# Side-chain changes in a minibinder against a DUF721 domain-containing protein

The binder covered a surface where a helix lies beside a strand in the target, a DUF721 domain-containing protein from Campylobacterales. This patch offered hydrophobic side chains and exposed backbone, bordered by charged residues. All structures and binding effects described here, however plausible, were computed rather than measured.

Target sequence: MLDVNNYKRYESPSLIEWKKISNEEQLNQVKLLSKKFDDKLEVIKVNNQAIEVNLFMNKNEVYDYLVSYESYIREQLGNFPIIVLLKDRADENKKRK

Starting binder, 63 residues: MTEKEFLELLAKEGLKLDGDNKEYYENALIYAENGDYARAKEYLDFSSEYYNPELFKFLEENQ

Predicted structure:
């Protein structure tokens, strides 16, 4: 029986290769791939499968944009499970106290 | 529970969290507010160490 081996769908070859490079290199590659989105999307941080972004658009446009960007970046990086984390509350990083 | 109660609970649970788990919950809320419960569940699955079973039950029942 191969039950344990069949359980590692998160370990695609593309994901394994992606995890071998530093978060800084991941960030550089994601920023390059995301250049066509630069007017409305800023890539903040990449940690393996999590990509943190800011969006500069109306609230009503956010959902469709996130879905489109997630699909695009997954296709570019090898179709492993990637989540895109919107930092709407990232204003905390920009708040002055 | 109703969708309104679910959305309020999801937001409330996210407010208790910090770091990555808070981000997962806040992003799940974006999808759930748009009726995309499949994506909302995918994002909550990243926070599997911390979960509220009522949230996951609602998401499974409303796919």
């Amino acid at each position: 029986m191969l039950d344990v081996n069949n359980y590692k769908r998160y370990e695609s070859p593309s994901l394994i290769e992606w995890k071998k490079i530093s978060n800084e290199e991941q960030l550089n590659q994601v920023k390059l791939l995301s250049k066509k989105f630069d007017d409305k999307l800023e890539v903040i941080k990449v940690n393996n499968q999590a990509i943190e972004v800011n969006l500069f658009m109306n609230k009503n446009e956010v959902y469709d944009y996130l879905v489109s960007y997630e699909s695009y970046i997954r296709e570019q990086l090898g179709n492993f499970p990637i989540i895109v984390l919107l930092k709407d509350r990232a204003d905390e990083n920009k708040k002055r106290k | 529970m109703t969708e309104k109660e679910f959305l309020e609970l999801l937001a409330k649970e996210g407010l208790k969290l910090d770091g990555d788990n808070k981000e997962y919950y806040e992003n799940a809320l974006i999808y759930a507010e748009n009726g995309d419960y499949a994506r909302a569940k995918e994002y909550l699955d990243f926070s599997s160490e911390y979960y509220n079973p009522e949230l996951f039950k609602f998401l499974e029942e409303n796919q």

The binder's second and third helices lay across target Y63, L66, V67 and E70 on the helix and target I83 to L86 on the strand. Each mutant was made from the parent, meaning the best design up to that point. Target residues are labelled as such, and all others belong to the binder.

## 1. E26→W/Y31→F/R39→E

In the starting design, Y31 rested against target Y63 and L66, while R39 touched target V67 and formed a salt bridge with target E70. E26 had no steady contact. What these changes did was sharply reduce predicted binding. No reliable binding pose emerged, possibly because E39 put a negative charge opposite target E70.

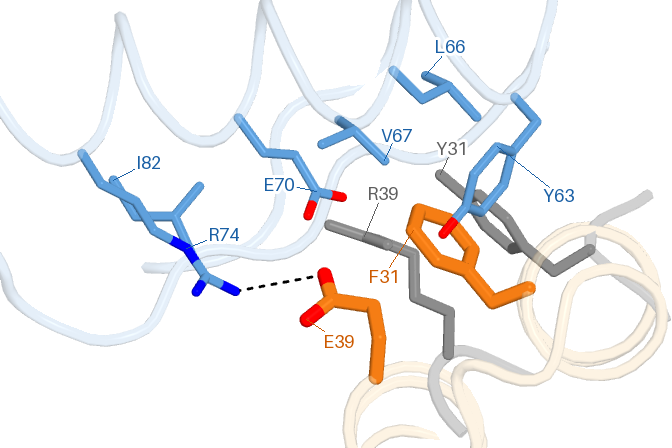
Y31→F/R39→E near target Y63, L66 and E70, with old side chains gray, new ones orange and target residues blue. Only one of the repeated predictions is pictured each time, with dashes for its possible hydrogen bonds; the description keeps to bonds found in a majority of the models.

## 2. N34→W/F46→Y

N34 and F46 touched target Y63 and I83, respectively. Under these changes, the modelled interface became weaker. The binder could not be placed with confidence, and added bulk at either site may have been responsible.

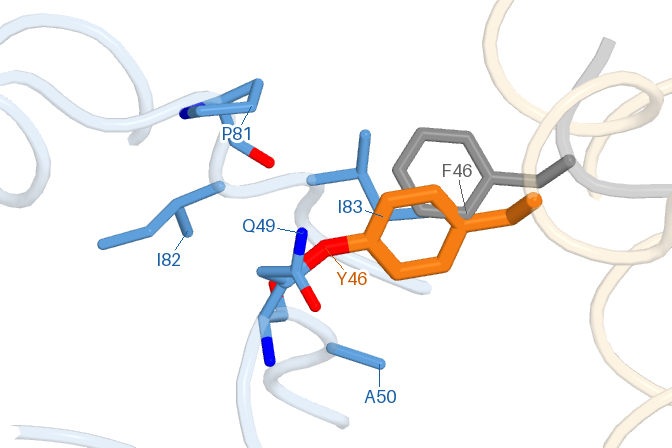
F46→Y near target Q49, P81 and I83.

## 3. N27→L/N34→S

N27 lay against target L85 and L86 and hydrogen-bonded to the latter's backbone, while N34 met target Y63. Once both were replaced, the design became a much weaker predicted binder. Its pose was uncertain, but leucine's side chain cannot form that hydrogen bond, which probably contributed.

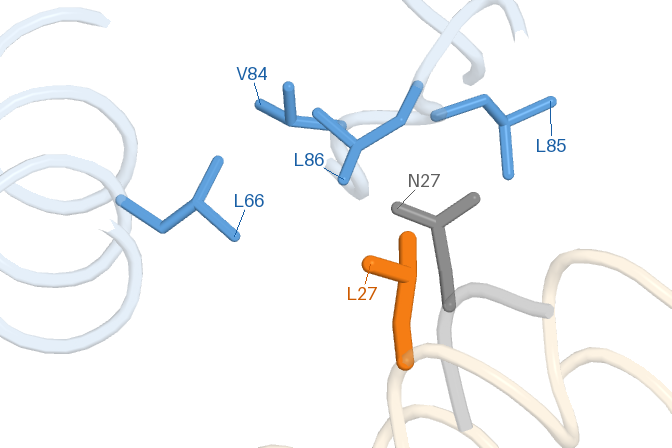
N27→L near target V84, L85 and L86.

## 4. N27→Y/Y31→I

This mutant replaced N27, bonded to the target strand, and Y31, seated on the target helix. The computed verdict on binding was strongly unfavorable. No dependable complex was obtained. Tyrosine may have crowded the strand, and isoleucine lacks the broad ring that had covered target Y63 and L66.

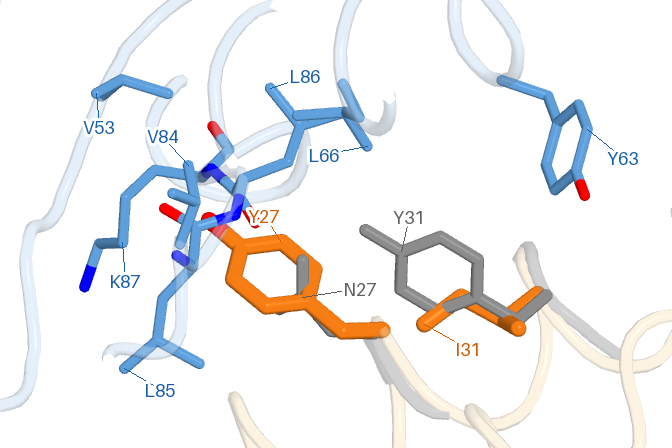
N27→Y/Y31→I overlaid on the parent's pose, near target Y63, L66 and L86.

## 5. Y31→Q/Y43→Q

Y31 contacted the target helix. Y43 spanned helix and strand, covering target I83 to L85 and hydrogen-bonding to target E70 and the backbone of target V84. The predicted effect of two glutamines was unfavorable. Their contacts were unresolved, though flexible amides would presumably supply less packing than aromatic rings.

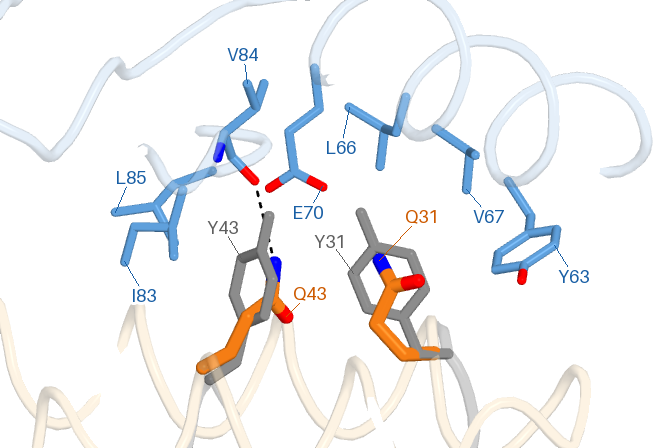
Y31→Q/Y43→Q near target Y63, E70 and V84.

## 6. E26→D/N27→T

On the second helix, E26 lacked a stable partner, and N27 bonded to the backbone of target L86. What this pair did was boost predicted binding, and the mutant became the parent.

D26 formed a salt bridge with target R89, and T27 kept the backbone hydrogen bond. Elsewhere, F46 gained contact with target Q49, and E23 lost its salt bridge to target K87. A compact polar residue and a new ion pair plausibly suited this region, although neither change was tested alone.

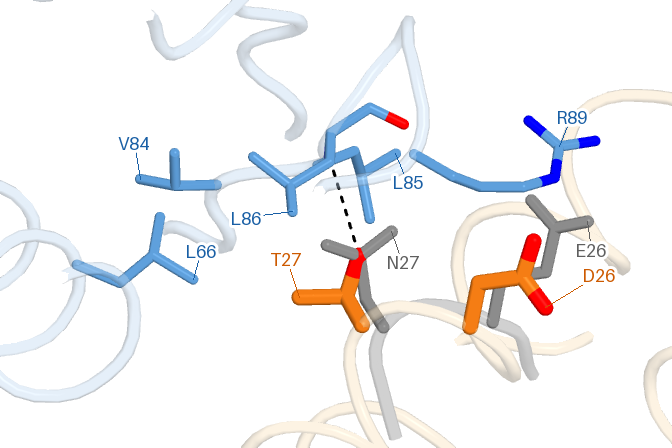
E26→D/N27→T near target L85, L86 and R89.

## 7. Y31→R/D36→P

Y31 and the loop residue D36 both touched target Y63, with D36 also hydrogen-bonding to it. Under these changes, the predicted interface became far weaker. The model gave no trustworthy placement. Proline cannot supply that bond, and arginine may have been poorly tolerated beside the hydrophobic target L66.

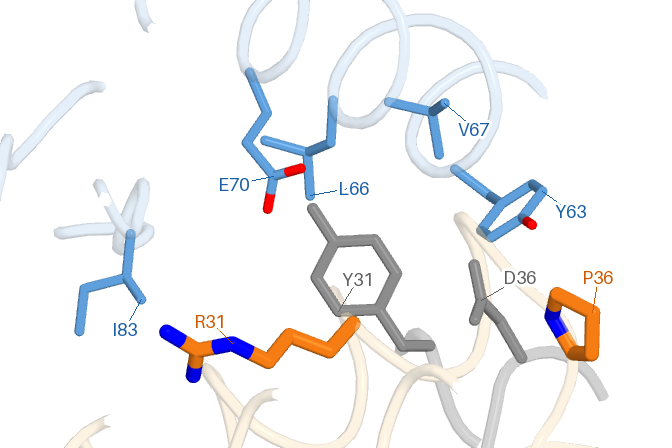
Y31→R/D36→P overlaid on the parent's pose, near target Y63 and L66.

## 8. E23→L/D45→E

E23 touched target L85 but sat near the like-charged target E52, whereas D45 made no lasting contact. Once the changes were introduced, the design became a tighter predicted binder, and both were carried forward.

L23 nestled against target E52 and L85, and D20 gained a salt bridge with target K45. Because E45 still had no steady partner, relief of charge repulsion at position 23 was the likelier explanation.

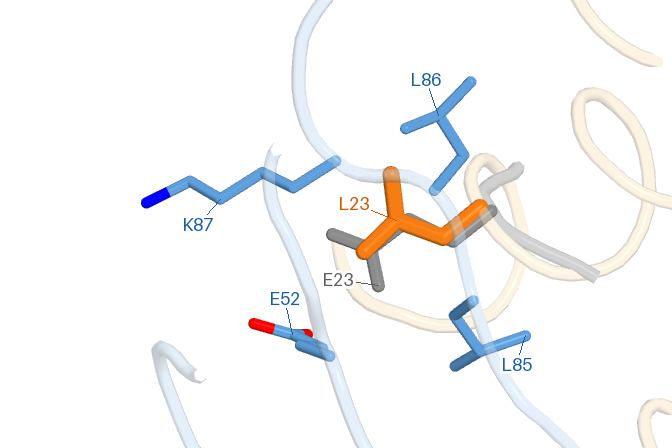
E23→L near target E52, L85 and K87.

## 9. Y31→F/R39→Q

Y31 and R39 both faced the target helix, where R39 paired with target E70. For this mutant, the modelled verdict was strongly unfavorable. Its binding geometry remained undefined. Losing the salt bridge may have been costly even without charge reversal, but the missing Y31 hydroxyl could also have mattered.

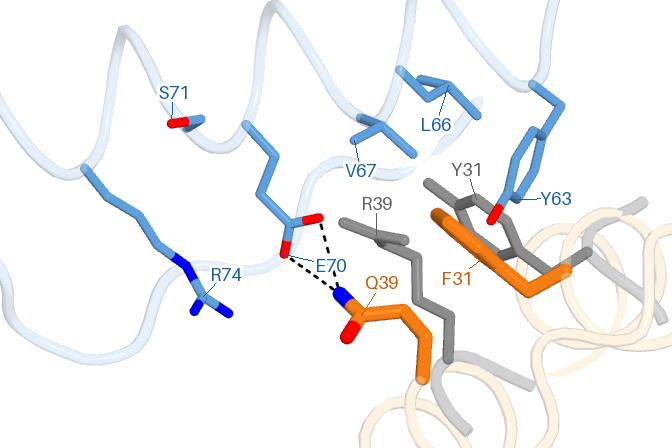
Y31→F/R39→Q near target Y63, V67 and E70.

## 10. D20→L/Y31→T

D20 paired with target K45 close to target E52, and Y31 covered target Y63 and L66. The computed effect on binding was highly unfavorable.

L20 touched target L85 in place of the salt bridge, and T31 reached only target Y63. I30 also lost target L66, Y43 lost its packing against target V84, and R39 approached the like-charged target R74. The two changes apparently loosened the fit beyond their own sites.

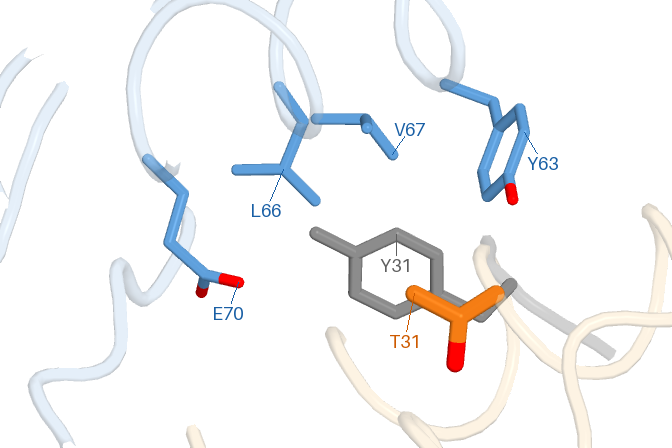
Y31→T near target Y63 and L66.

## 11. L23→N/R39→V

L23 leaned on target E52 and L85, and R39 on target V67 and E70. What these replacements did was greatly reduce expected binding. No clear pose was found, perhaps because they removed both hydrophobic packing and a salt bridge.

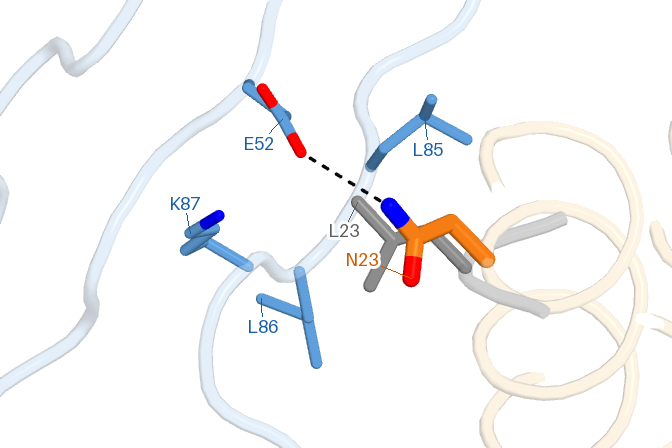
L23→N near target E52 and L85.

## 12. D20→S/D36→N

These aspartates supplied a salt bridge to target K45 and a hydrogen bond to target Y63, respectively. With both neutralized, the modelled interface became much weaker.

S20 had no persistent contact, and N36 only grazed target Y63. Y31 gained a hydrogen bond to target E70, but I30 lost target V62, and R39 lost target V67 while nearing target R74. One or both carboxylates probably helped to seat the binder.

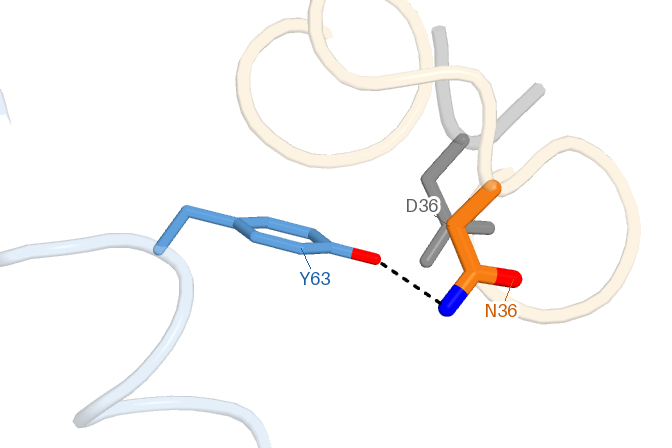
D36→N beside target Y63.

## 13. L23→G/E42→M

L23 covered target E52 and L85, while E42 paired with target R74 near the like-charged target E70. Once changed, the design became a far weaker predicted binder.

The binder shifted, with G23 just brushing target L85 and L86 and M42 finding no steady partner. Y43 and F46 lost their packing against target V84 and Q49, respectively. Removing the leucine side chain may have withdrawn support from the pose.

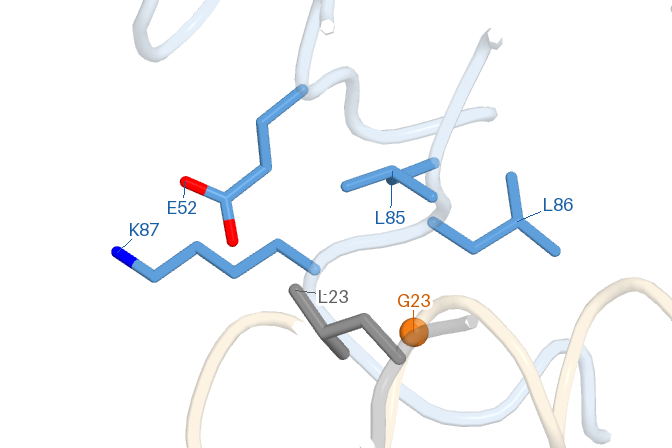
L23→G near target E52, L85 and L86.

## 14. T27→I/E42→I

T27 touched target L85 and bonded to the backbone of target L86, and E42 paired with target R74. For two isoleucines, the predicted verdict was strongly unfavorable. Contacts could not be assigned. Isoleucine is branched like threonine but has no hydroxyl, so a lost hydrogen bond was one plausible cause.

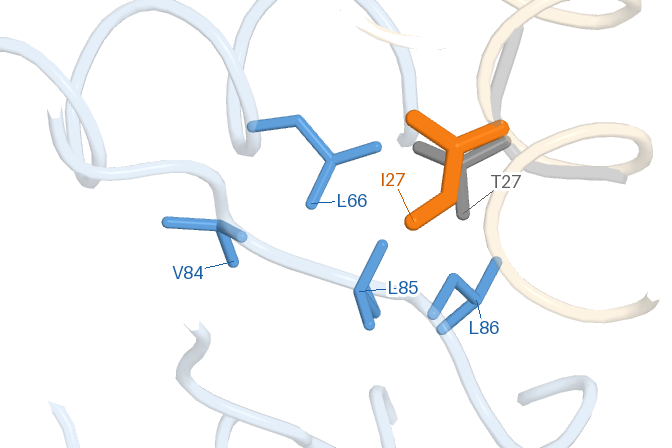
T27→I overlaid on the parent's pose, near target L85 and L86.

## 15. T27→K/E42→Q

The same residues, which engaged the target strand and target R74, received polar replacements. The modelled effect on binding was highly unfavorable. No credible pose resulted. Lysine can donate hydrogen bonds but was probably too long for threonine's site.

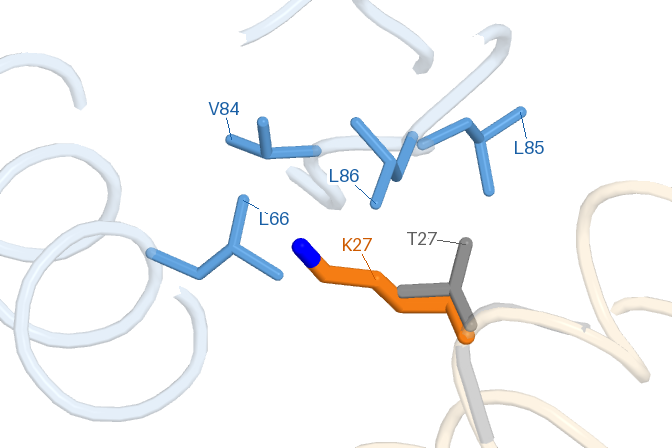
T27→K overlaid on the parent's pose, near target L66 and L86.

## 16. L23→Y/Y31→F/N34→Q

L23 sat against target E52 and L85, while Y31 and N34 shared target Y63. What the three changes did was cut predicted binding severely. The arrangement of the complex was uncertain. A ring may have fitted poorly at position 23, although the other changes could equally have contributed.

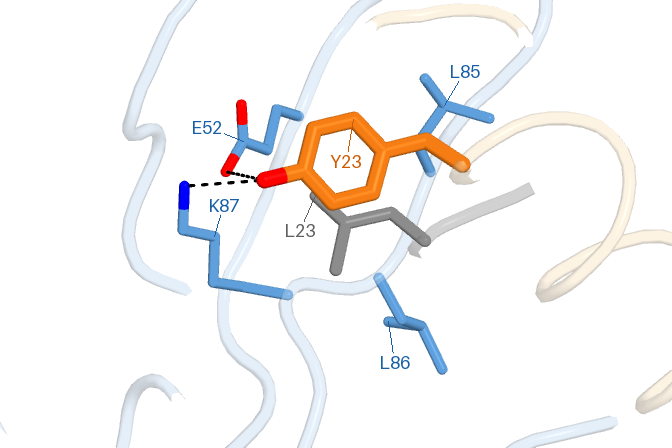
L23→Y near target E52, L85 and K87.

## 17. L23→F/E42→Q

In the parent, L23 contacted target E52 and L85, and E42 reached target R74. Under these changes, the computed interface became far weaker. The binder again lacked a reliable position, consistent with shape mattering as well as hydrophobicity at position 23, though E42→Q confounded that inference.

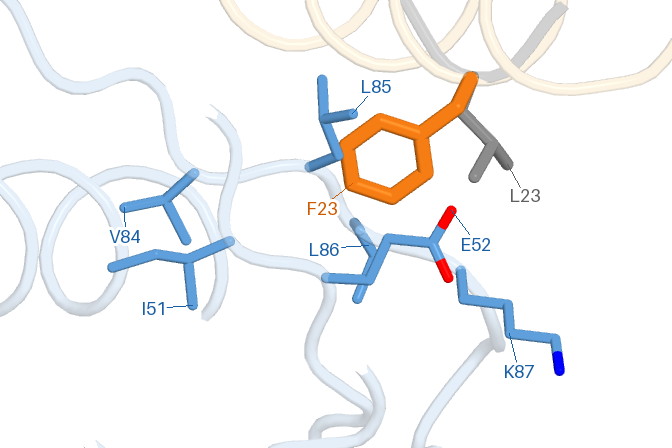
L23→F overlaid on the parent's pose, near target E52 and L85.

## 18. Y24→A/E42→Y/F46→A

Y24 lay on target I83 and L85, E42 paired with target R74, and F46 touched target Q49 and I83. Once all three were replaced, the design became a tighter predicted binder and the new parent.

Y42 rested on target I83 and hydrogen-bonded to the backbone of target I82. A46 contacted target V4 and I83 and formed a backbone-to-backbone hydrogen bond with target D3. A24 only skimmed target L2 and L85, while D20 gained target L85 and I30 lost target L66. Removing two rings may have made room for the target's N-terminal segment, with Y42 compensating for the lost salt bridge.

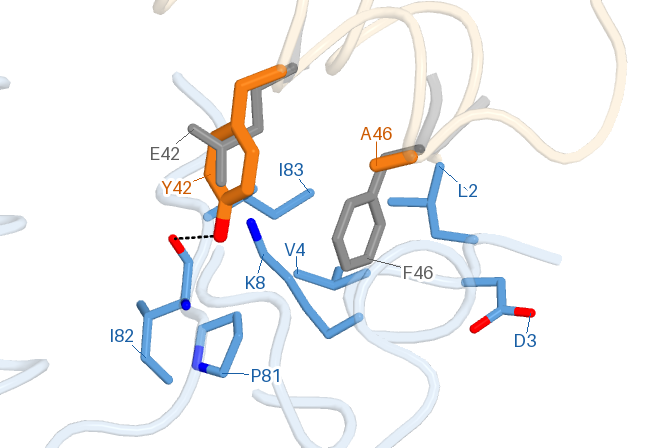
E42→Y/F46→A near target D3, V4, I82 and I83.

## 19. I30→L/A46→V

I30 touched target V62 and L86, and A46 engaged target D3, V4 and I83. For this pair, the computed verdict was unfavorable, and the parent was retained.

L30 kept target V62 and exchanged target L86 for target Y63 and L66, while V46 preserved alanine's contacts. The contacts did not clearly explain the decline.

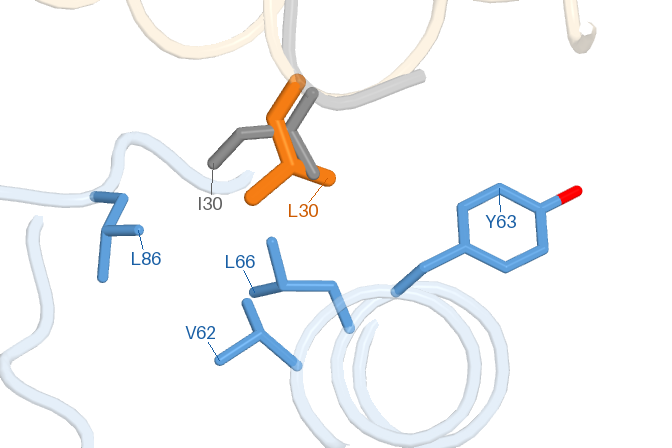
I30→L near target V62, Y63, L66 and L86.

## The resulting design and the target's preferences

Mutant 18 was the best design, with a confidently modelled interface and far better predicted binding than the start. It carried E23→L/Y24→A/E26→D/N27→T/E42→Y/D45→E/F46→A.

Final sequence: MTEKEFLELLAKEGLKLDGDNKLAYDTALIYAENGDYARAKYYLEASSEYYNPELFKFLEENQ

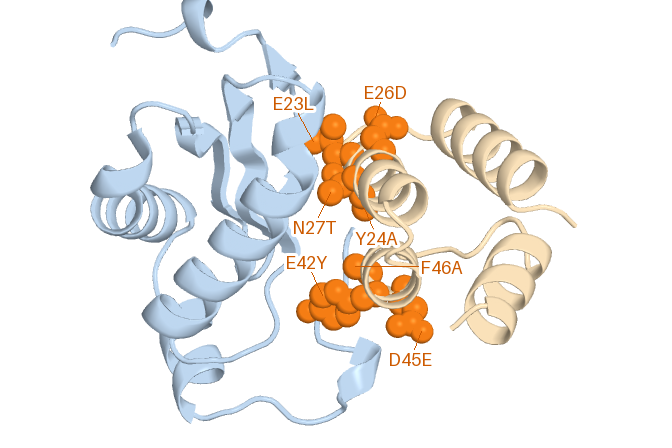
The final complex, with the target pale blue, the binder pale orange and side chains that differ from the start as orange spheres.

Because changes were always combined, preferences at single positions remain inferences. Along the target strand, the predictions favored leucine at 23 against target L85, and hydrogen bonds to exposed backbone. These came from a small polar residue at 27 and tyrosines at 42 and 43. Alanine was favored at 24 and 46, beside the target's N-terminal region, where E45 and Y50 also met target Y7.

Along the target helix, the predictions favored keeping I30 against target V62, tyrosine at 31 with the polar N34 and D36 around target Y63, and arginine at 39 opposite target E70. Elsewhere they favored aspartate at 20 opposite target K45. They disfavored neutralizing these charged binder residues, replacing Y31, placing long or nonpolar side chains at 27, and putting glycine, asparagine or an aromatic ring at 23.